The target was CdiI, a ribonuclease toxin immunity protein from Eubacteriales, or possibly one domain of it: MRVSEEKEKYLKLYFEYICFLGELEIGAVKQMAQSKGQGAEYISCSFDPEDEDYKEGYVTLLFWKPADDEDTMIFIENSLFYERLLEVCNAHITKNSNDKELLDGYLNQIKKDLKIS

The starting design was an 80-residue minibinder: SIPAIEAAIASDEDQMVEVHEQIRAIDRQSQAASEALAAGDEGSARLLDRLGRERAGLRQRFTELFVQYLVQLRAWERAN

Co-folded model of the target and the binder:
Amino acid sequence: MRVSEEKEKYLKLYFEYICFLGELEIGAVKQMAQSKGQGAEYISCSFDPEDEDYKEGYVTLLFWKPADDEDTMIFIENSLFYERLLEVCNAHITKNSNDKELLDGYLNQIKKDLKIS
Amino acid sequence: SIPAIEAAIASDEDQMVEVHEQIRAIDRQSQAASEALAAGDEGSARLLDRLGRERAGLRQRFTELFVQYLVQLRAWERAN
């Protein structure tokens, strides 16, 4: 599998996890804003410089067995991750306009932490 | 078999939908309880605590189902 196809696969799986059947888990976005990452035992993302797996300029996606056949670590460019996050948050806001102020606040903090200008 | 894998995937998807709906219902109740607490209804603090524990359990179950779904999806891919 080519590297770009591998990145797309895991990026899609991660966002299916937090935006299941098109229903965004707002708590996941809150955790990203507050902790520079989000996740559970088997599936997570991180952009915390204090994490040993941190790679500057990238969000790290982790899929531990049995979420994948092997323990898998994928580096997603910050701008690509943020673009996808913005898409799912804006889609949620279109259907739930009362959440706009809250999600925009989380997105602004995440954008700052990802150093996107 | 392929039909059995597809049935298991559909069952997991249905269970994940149900858990997701339960989390959404808890979030609506938590919002209402939070507003009541701010308005001076001290009993709402215990309700918020209970809802928080229930939500955590549902999130854990959703993750377990999603991981199981990924296992089954890979099994389907290998069979096809």
């Amino acid at each position: 599998m080519r590297v770009s196809e591998e990145k797309e696969k895991y990026l899609k799986l991660y966002f299916e996890y937090i935006c299941f059947l098109g229903e965004l888990e707002i708590g996941a976005v809150k955790q990203m804003a507050q902790s520079k990452g989000q996740g559970a035992e088997y599936i997570s993302c991180s952009f915390d410089p204090e994490d040993e797996d941190y790679k500057e300029g990238y969000v790290t996606l982790l899929f531990w067995k049995p979420a994948d056949d092997e323990d898998t670590m994928i580096f997603i460019e910050n701008s690509l991750f943020y673009e996808r996050l913005l898409e799912v948050c804006n889609a949620h806001i279109t259907k739930n306009s009362n959440d706009k102020e809250l999600l925009d606040g989380y997105l602004n903090q995440i954008k700052k932490d990802l150093k996107i200008s | 078999s392929i039909p059995a894998i597809e049935a298991a995937i559909a069952s997991d998807e249905d269970q994940m939908v149900e858990v997701h709906e339960q989390i959404r219902a808890i979030d609506r109740q938590s919002q209402a309880a939070s507003e009541a607490l701010a308005a001076g209804d001290e009993g709402s603090a215990r309700l918020l605590d209970r809802l928080g524990r229930e939500r955590a359990g549902l999130r854990q179950r959703f993750t377990e189902l999603f991981v199981q779904y990924l296992v089954q999806l890979r099994a389907w891919e290998r069979a096809n």

The site combined an aromatic patch (Y17, F20), a neighbouring surface formed by Y42, I43, P66 and A67, and acidic loop residues (E23, E25, D68, D69). The binder's second helix laid F62, T63, F66, V67, L70 and V71 across the nonpolar part, flanked by R55 and R59 at one end and R74 and R78 at the other. Its first helix contributed M16, H20 and R24. All structures and binding outcomes here were computed, not measured, and may be mistaken.

Trial 1 introduced E13N, which was predicted to improve binding. The glutamate, on the first helix, had only grazed target F20, and the asparagine made no persistent contact. The contacts did not explain the gain, although shedding a negative charge may have helped against an acidic site. This variant became the parent sequence, the best design so far and the basis for further substitutions.

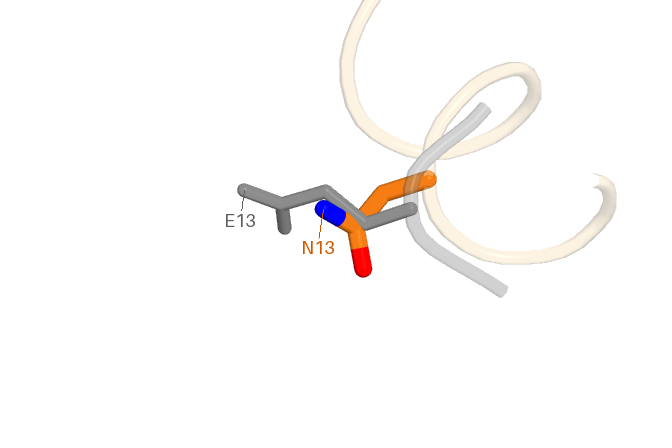
E13N, with no target residue near enough to draw; close-ups show old side chains in gray, new ones in orange and target residues in blue. Only one of the repeated predictions is pictured each time, with dashes for its possible hydrogen bonds; the text follows the consensus of the predictions, so the two can differ.

Trial 2 checked R59F/F62S/L70F in silico and found a large downgrade. On the second helix, F59 exchanged the arginine's contact with target E25 for A40, S62 gave up target Y17 and F20, and F70 added target I43 to L13 and A67. Binder F66 moved from target I43 towards F20. Stripping a ring from the aromatic patch was a plausible cause, but was not tested alone.

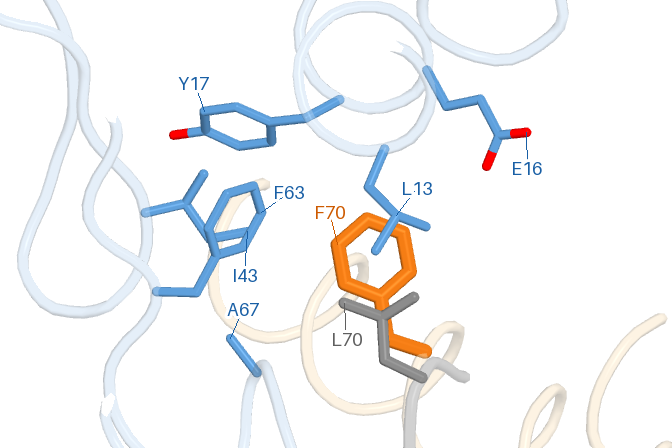
L70F with target L13, I43 and A67.

In trial 3, the modelled binding of L70F/R74H/R78E fell far below that of the parent sequence. Binder L70 had rested against target L13 and A67, R74 had bonded to the loop from P66 to D69, and R78 had brushed D69. The variant could not be placed reliably, so its contacts were unknown. Replacing two positive charges with a mostly neutral and a negative side chain probably suited that acidic loop poorly.

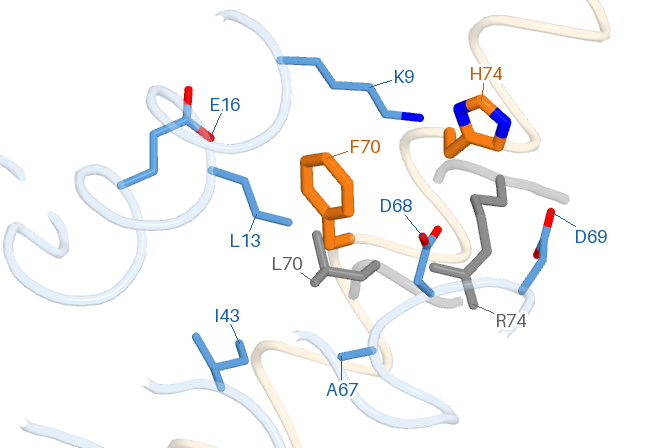
L70F and R74H with target L13, A67, D68 and D69.

Trial 4 made the substitution F66I, and the predicted result was a large loss of binding. The phenylalanine had lain against target E16, Y17 and I43 in the middle of the interface, and with isoleucine no dependable binding mode emerged. Hydrophobicity alone seemed insufficient here, perhaps because a short, branched side chain could not cover the same surface as a flat ring.

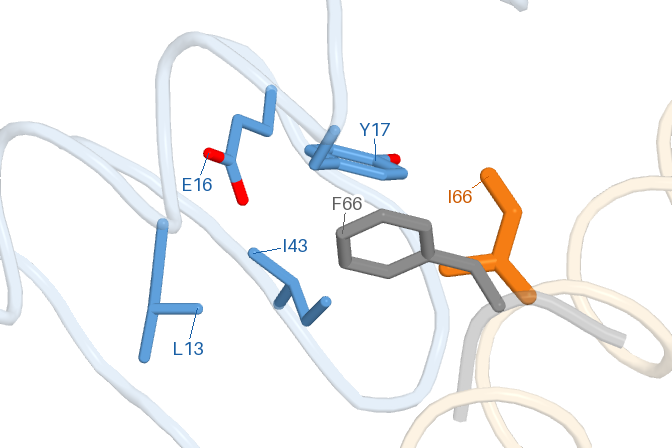
F66I with target E16, Y17 and I43.

Evaluated computationally in trial 5, R74W looked like a severe downgrade. The arginine had hydrogen-bonded to the backbone of target P66 and A67 and formed a salt bridge with D69. Tryptophan reached target K9, Y10 and L13 and hydrogen-bonded to D68 and the A67 backbone, but lost P66 and D69. The new packing apparently could not replace a charged group that gripped both backbone and carboxylate.

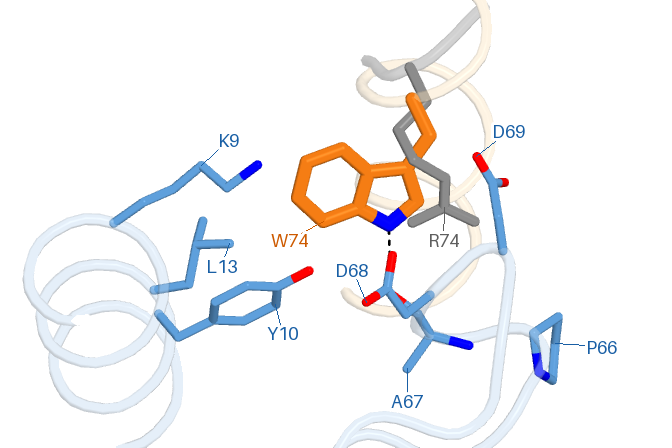
R74W with target K9, Y10, L13 and the loop from P66 to D69.

In trial 6, R59E/F66I/V67L was predicted to underperform the parent sequence by a wide margin. Its placement was too uncertain to show what became of the contacts of binder R59 with target E25, or of binder V67 with target Y42, I43, P66 and A67. F66I had been enough for such a result alone, so little could be learned about the other substitutions.

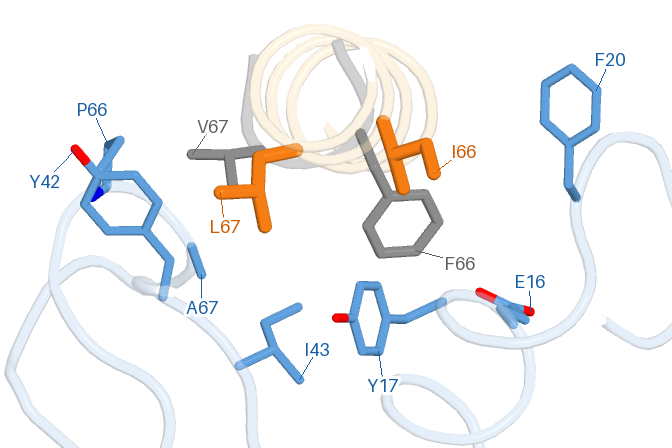
V67L and F66I with target Y17, Y42, I43, P66 and A67.

With E64R/N80Q, in trial 7, the expected result was an improvement in binding. Neither original residue had held a contact, and Q80, at the binder's C-terminus, remained clear of the target. R64, on the second helix, formed a new salt bridge with target E41. This charge reversal was the likelier source of the gain, though it was not isolated. Both substitutions entered the parent sequence.

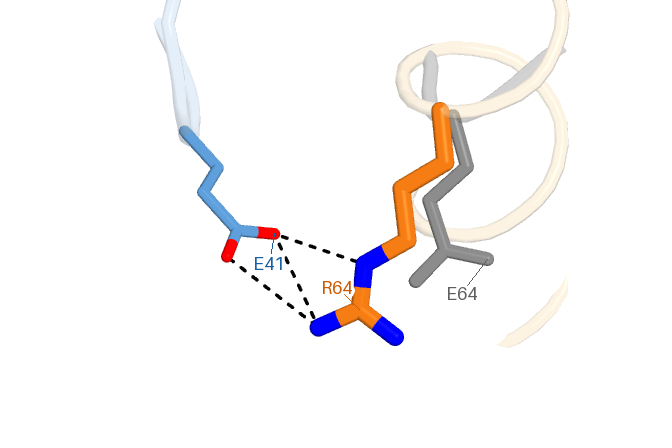
E64R with target E41.

Trial 8 tested R59W in silico and found essentially no change. Tryptophan gave up the arginine's salt bridge with target E25 but still lay against that residue and also reached Y17, while binder H20 lost a hydrogen bond to target E23. Aromatic packing may have roughly offset the lost polar interactions. The parent sequence was retained.

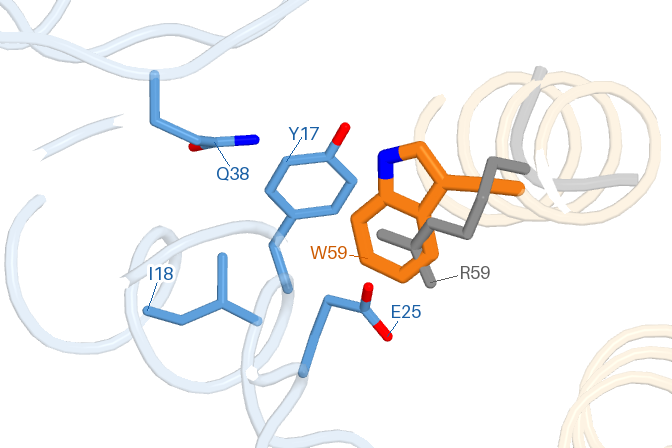
R59W with target Y17, I18, E25 and Q38.

The computed binding of R55E/F62N/F66Y, in trial 9, was far weaker than that of the parent sequence. E55 lost the salt bridge with target E25, and N62 only skimmed target Y17 and E25 where phenylalanine had covered Y17 and F20. Y66 kept the old ring's partners and added a hydrogen bond to the backbone of target L13. The first two changes offered the readier explanation, leaving the tyrosine's own effect unknown.

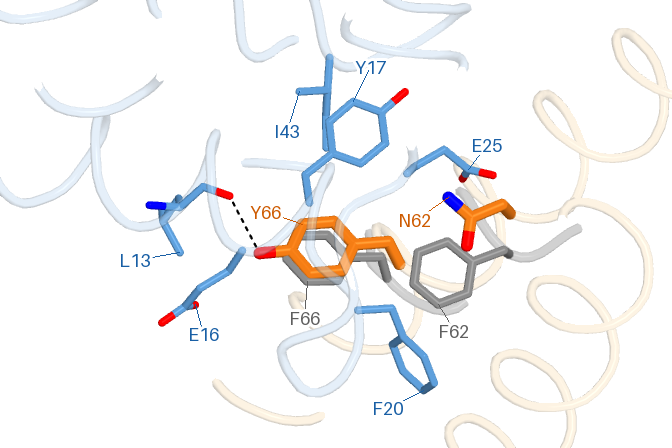
F66Y and F62N with target L13, Y17, F20 and E25.

Trial 10 introduced R55H/F62L/F66W, for which a large loss of binding was predicted. H55 did not hold target E25, and L62 kept target F20 but not Y17. W66 spread onto target L13 and F20, yet binder V17, H20 and R59 lost interactions with target F20, E23 and E25, respectively. The larger ring may have displaced its neighbours, but the substitutions could not be judged separately.

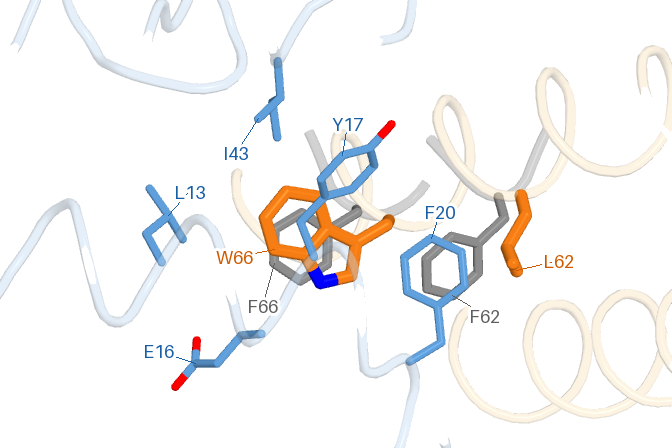
F66W and F62L with target L13, Y17, F20 and I43.

In trial 11, V17N/H20W/F62W registered as a computed downgrade. On the first helix, position 17 shifted from target F20 to L21, and W20 stayed against target F20 and E23 without the histidine's hydrogen bond. W62 retained target Y17 and F20, but binder V67 lost target I43. Added bulk and polarity may have disturbed the fit around the aromatic patch.

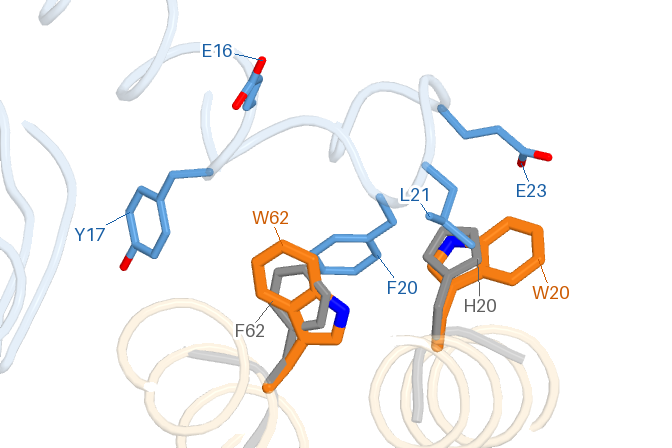
H20W and F62W with target Y17, F20, L21 and E23.

In trial 12, T63A/L70M fell far short of the parent sequence in predicted binding. The threonine had hydrogen-bonded to target Y17 and packed against it and A40, whereas alanine scarcely reached Y17. M70 kept target L13 and A67 and added target F63, but binder M16 and V17 came away from target F20. The missing hydroxyl was a likely contributor, though not an isolated one.

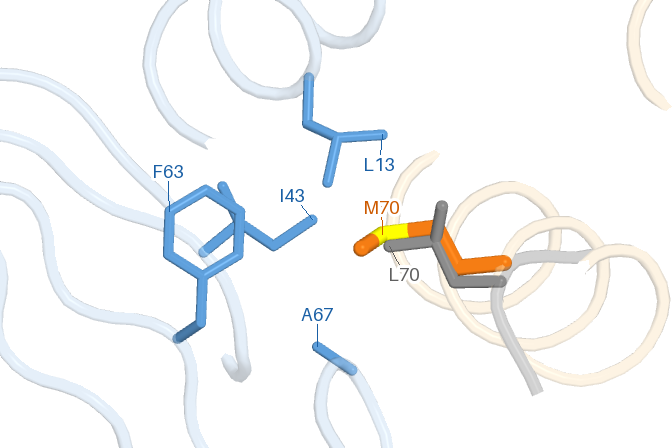
L70M with target L13, I43, F63 and A67.

Trial 13 combined R55H/R64H/V67L, and binding was expected to drop sharply. The histidines, shorter than arginine and largely uncharged, lost the salt bridges with target E25 and E41. L67 kept target Y42, I43 and A67 but lost P66. Weaker charge pairing, a poorer fit for leucine, or both could have been responsible.

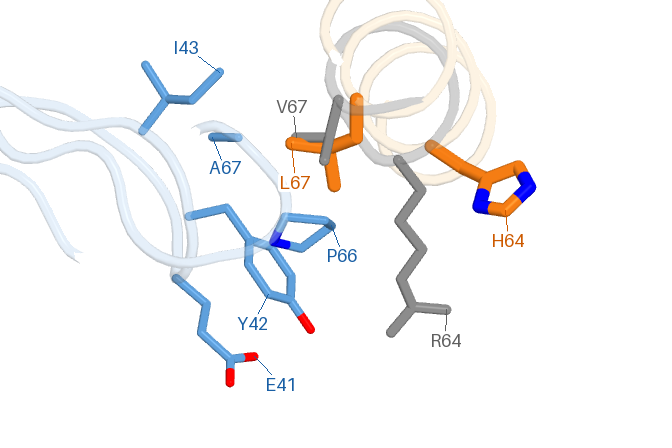
V67L and R64H with target E41, Y42, I43 and P66.

Modelled in trial 14, F62W/T63R looked like a large downgrade. W62 again covered target Y17 and F20. R63 formed a salt bridge with target E25 but lost the hydrogen bond to Y17, and binder R55 lost its own bridge to E25, so the charge pair had merely moved. Binder V67 left target I43, as in the earlier F62W variant, suggesting that tryptophan might shift the helix.

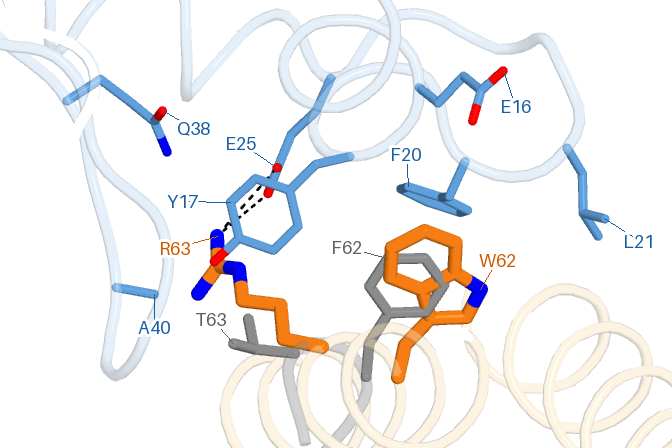
T63R and F62W with target Y17, F20, E25 and A40.

In trial 15, N13F/I23M/R59W was predicted to outperform the parent sequence. F13 settled against target F20 and L21, where asparagine had hardly reached F20, while position 23 stayed off the target. W59 again traded its salt bridge for contact with target Y17. Binder H20 lost its hydrogen bond to target E23, and L70 left target A67. Since R59W alone had been neutral, the new hydrophobic contact of F13 was the most plausible source of the gain, although it was not isolated. All three were carried forward.

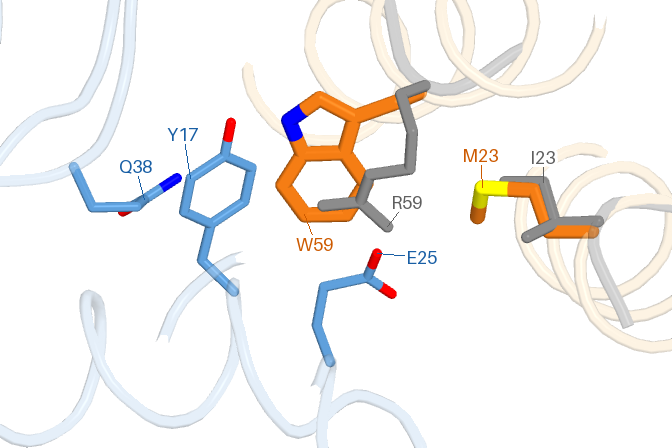
R59W and I23M with target Y17, E25 and Q38.

Trial 16 made the substitution R55E, with a predicted loss of binding. The salt bridge with target E25 disappeared, and the glutamate only brushed target G27 and K30. Binder H20 gained a hydrogen bond to E25, but binder D27 also came close to that like charge. The positive charge at position 55 thus appeared useful in its own right.

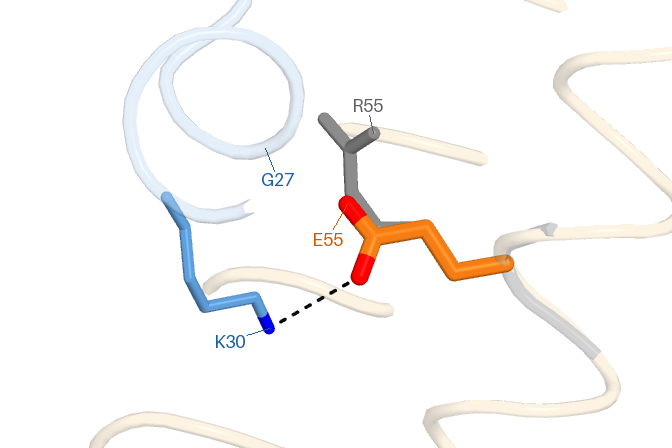
R55E with target G27 and K30, the old binder laid onto the new pose.

Checked in silico in trial 17, R24K made no appreciable difference. The arginine, on the first helix, had formed a salt bridge with target E25, whereas lysine made no lasting contact. That bridge seemed dispensable, perhaps because binder R55 also paired with E25. The substitution was not kept.

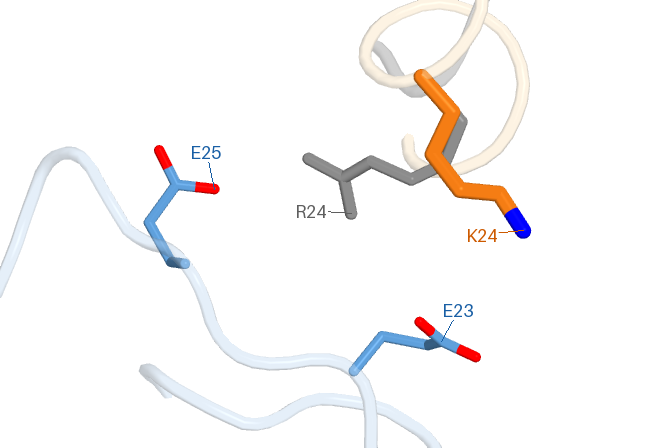
R24K with target E23 and E25.

The best design overall came from trial 15 and differed from the start by E13F/I23M/R59W/E64R/N80Q. It had a confidently modelled interface and was predicted to bind far better than the starting design.

Its sequence was: SIPAIEAAIASDFDQMVEVHEQMRAIDRQSQAASEALAAGDEGSARLLDRLGRERAGLWQRFTRLFVQYLVQLRAWERAQ

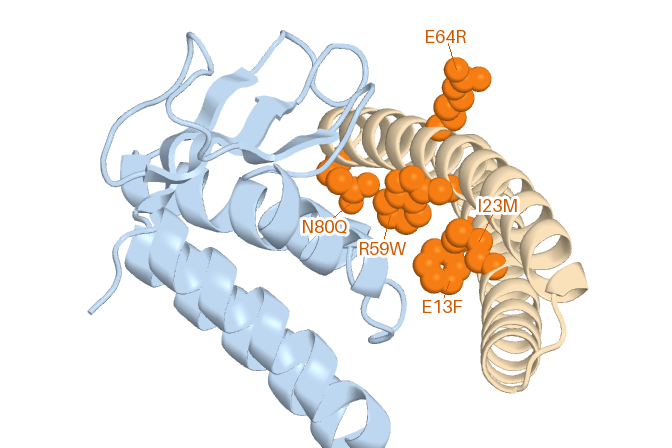
The final complex, with the target in pale blue, the binder in pale orange and side chains that differ from the start as orange spheres.

The predictions favoured a hydrophobic centre bordered by positive charges. The firmest evidence, from single substitutions, supported phenylalanine at binder position 66 against target E16, Y17 and I43, arginine at 74 against the loop ending in target D69, and arginine at 55 opposite target E25. Combined substitutions more tentatively supported binder F62 and F13 on the aromatic patch, T63 for its hydrogen bond to target Y17, a compact V67, and R64 opposite target E41. Position 59 accepted arginine or tryptophan, and position 24 arginine or lysine. The changes to avoid were acidic residues facing the target's carboxylates, smaller or polar replacements for the central rings, and bulkier side chains that gained contacts at the expense of an existing hydrogen bond or the salt bridge from R74.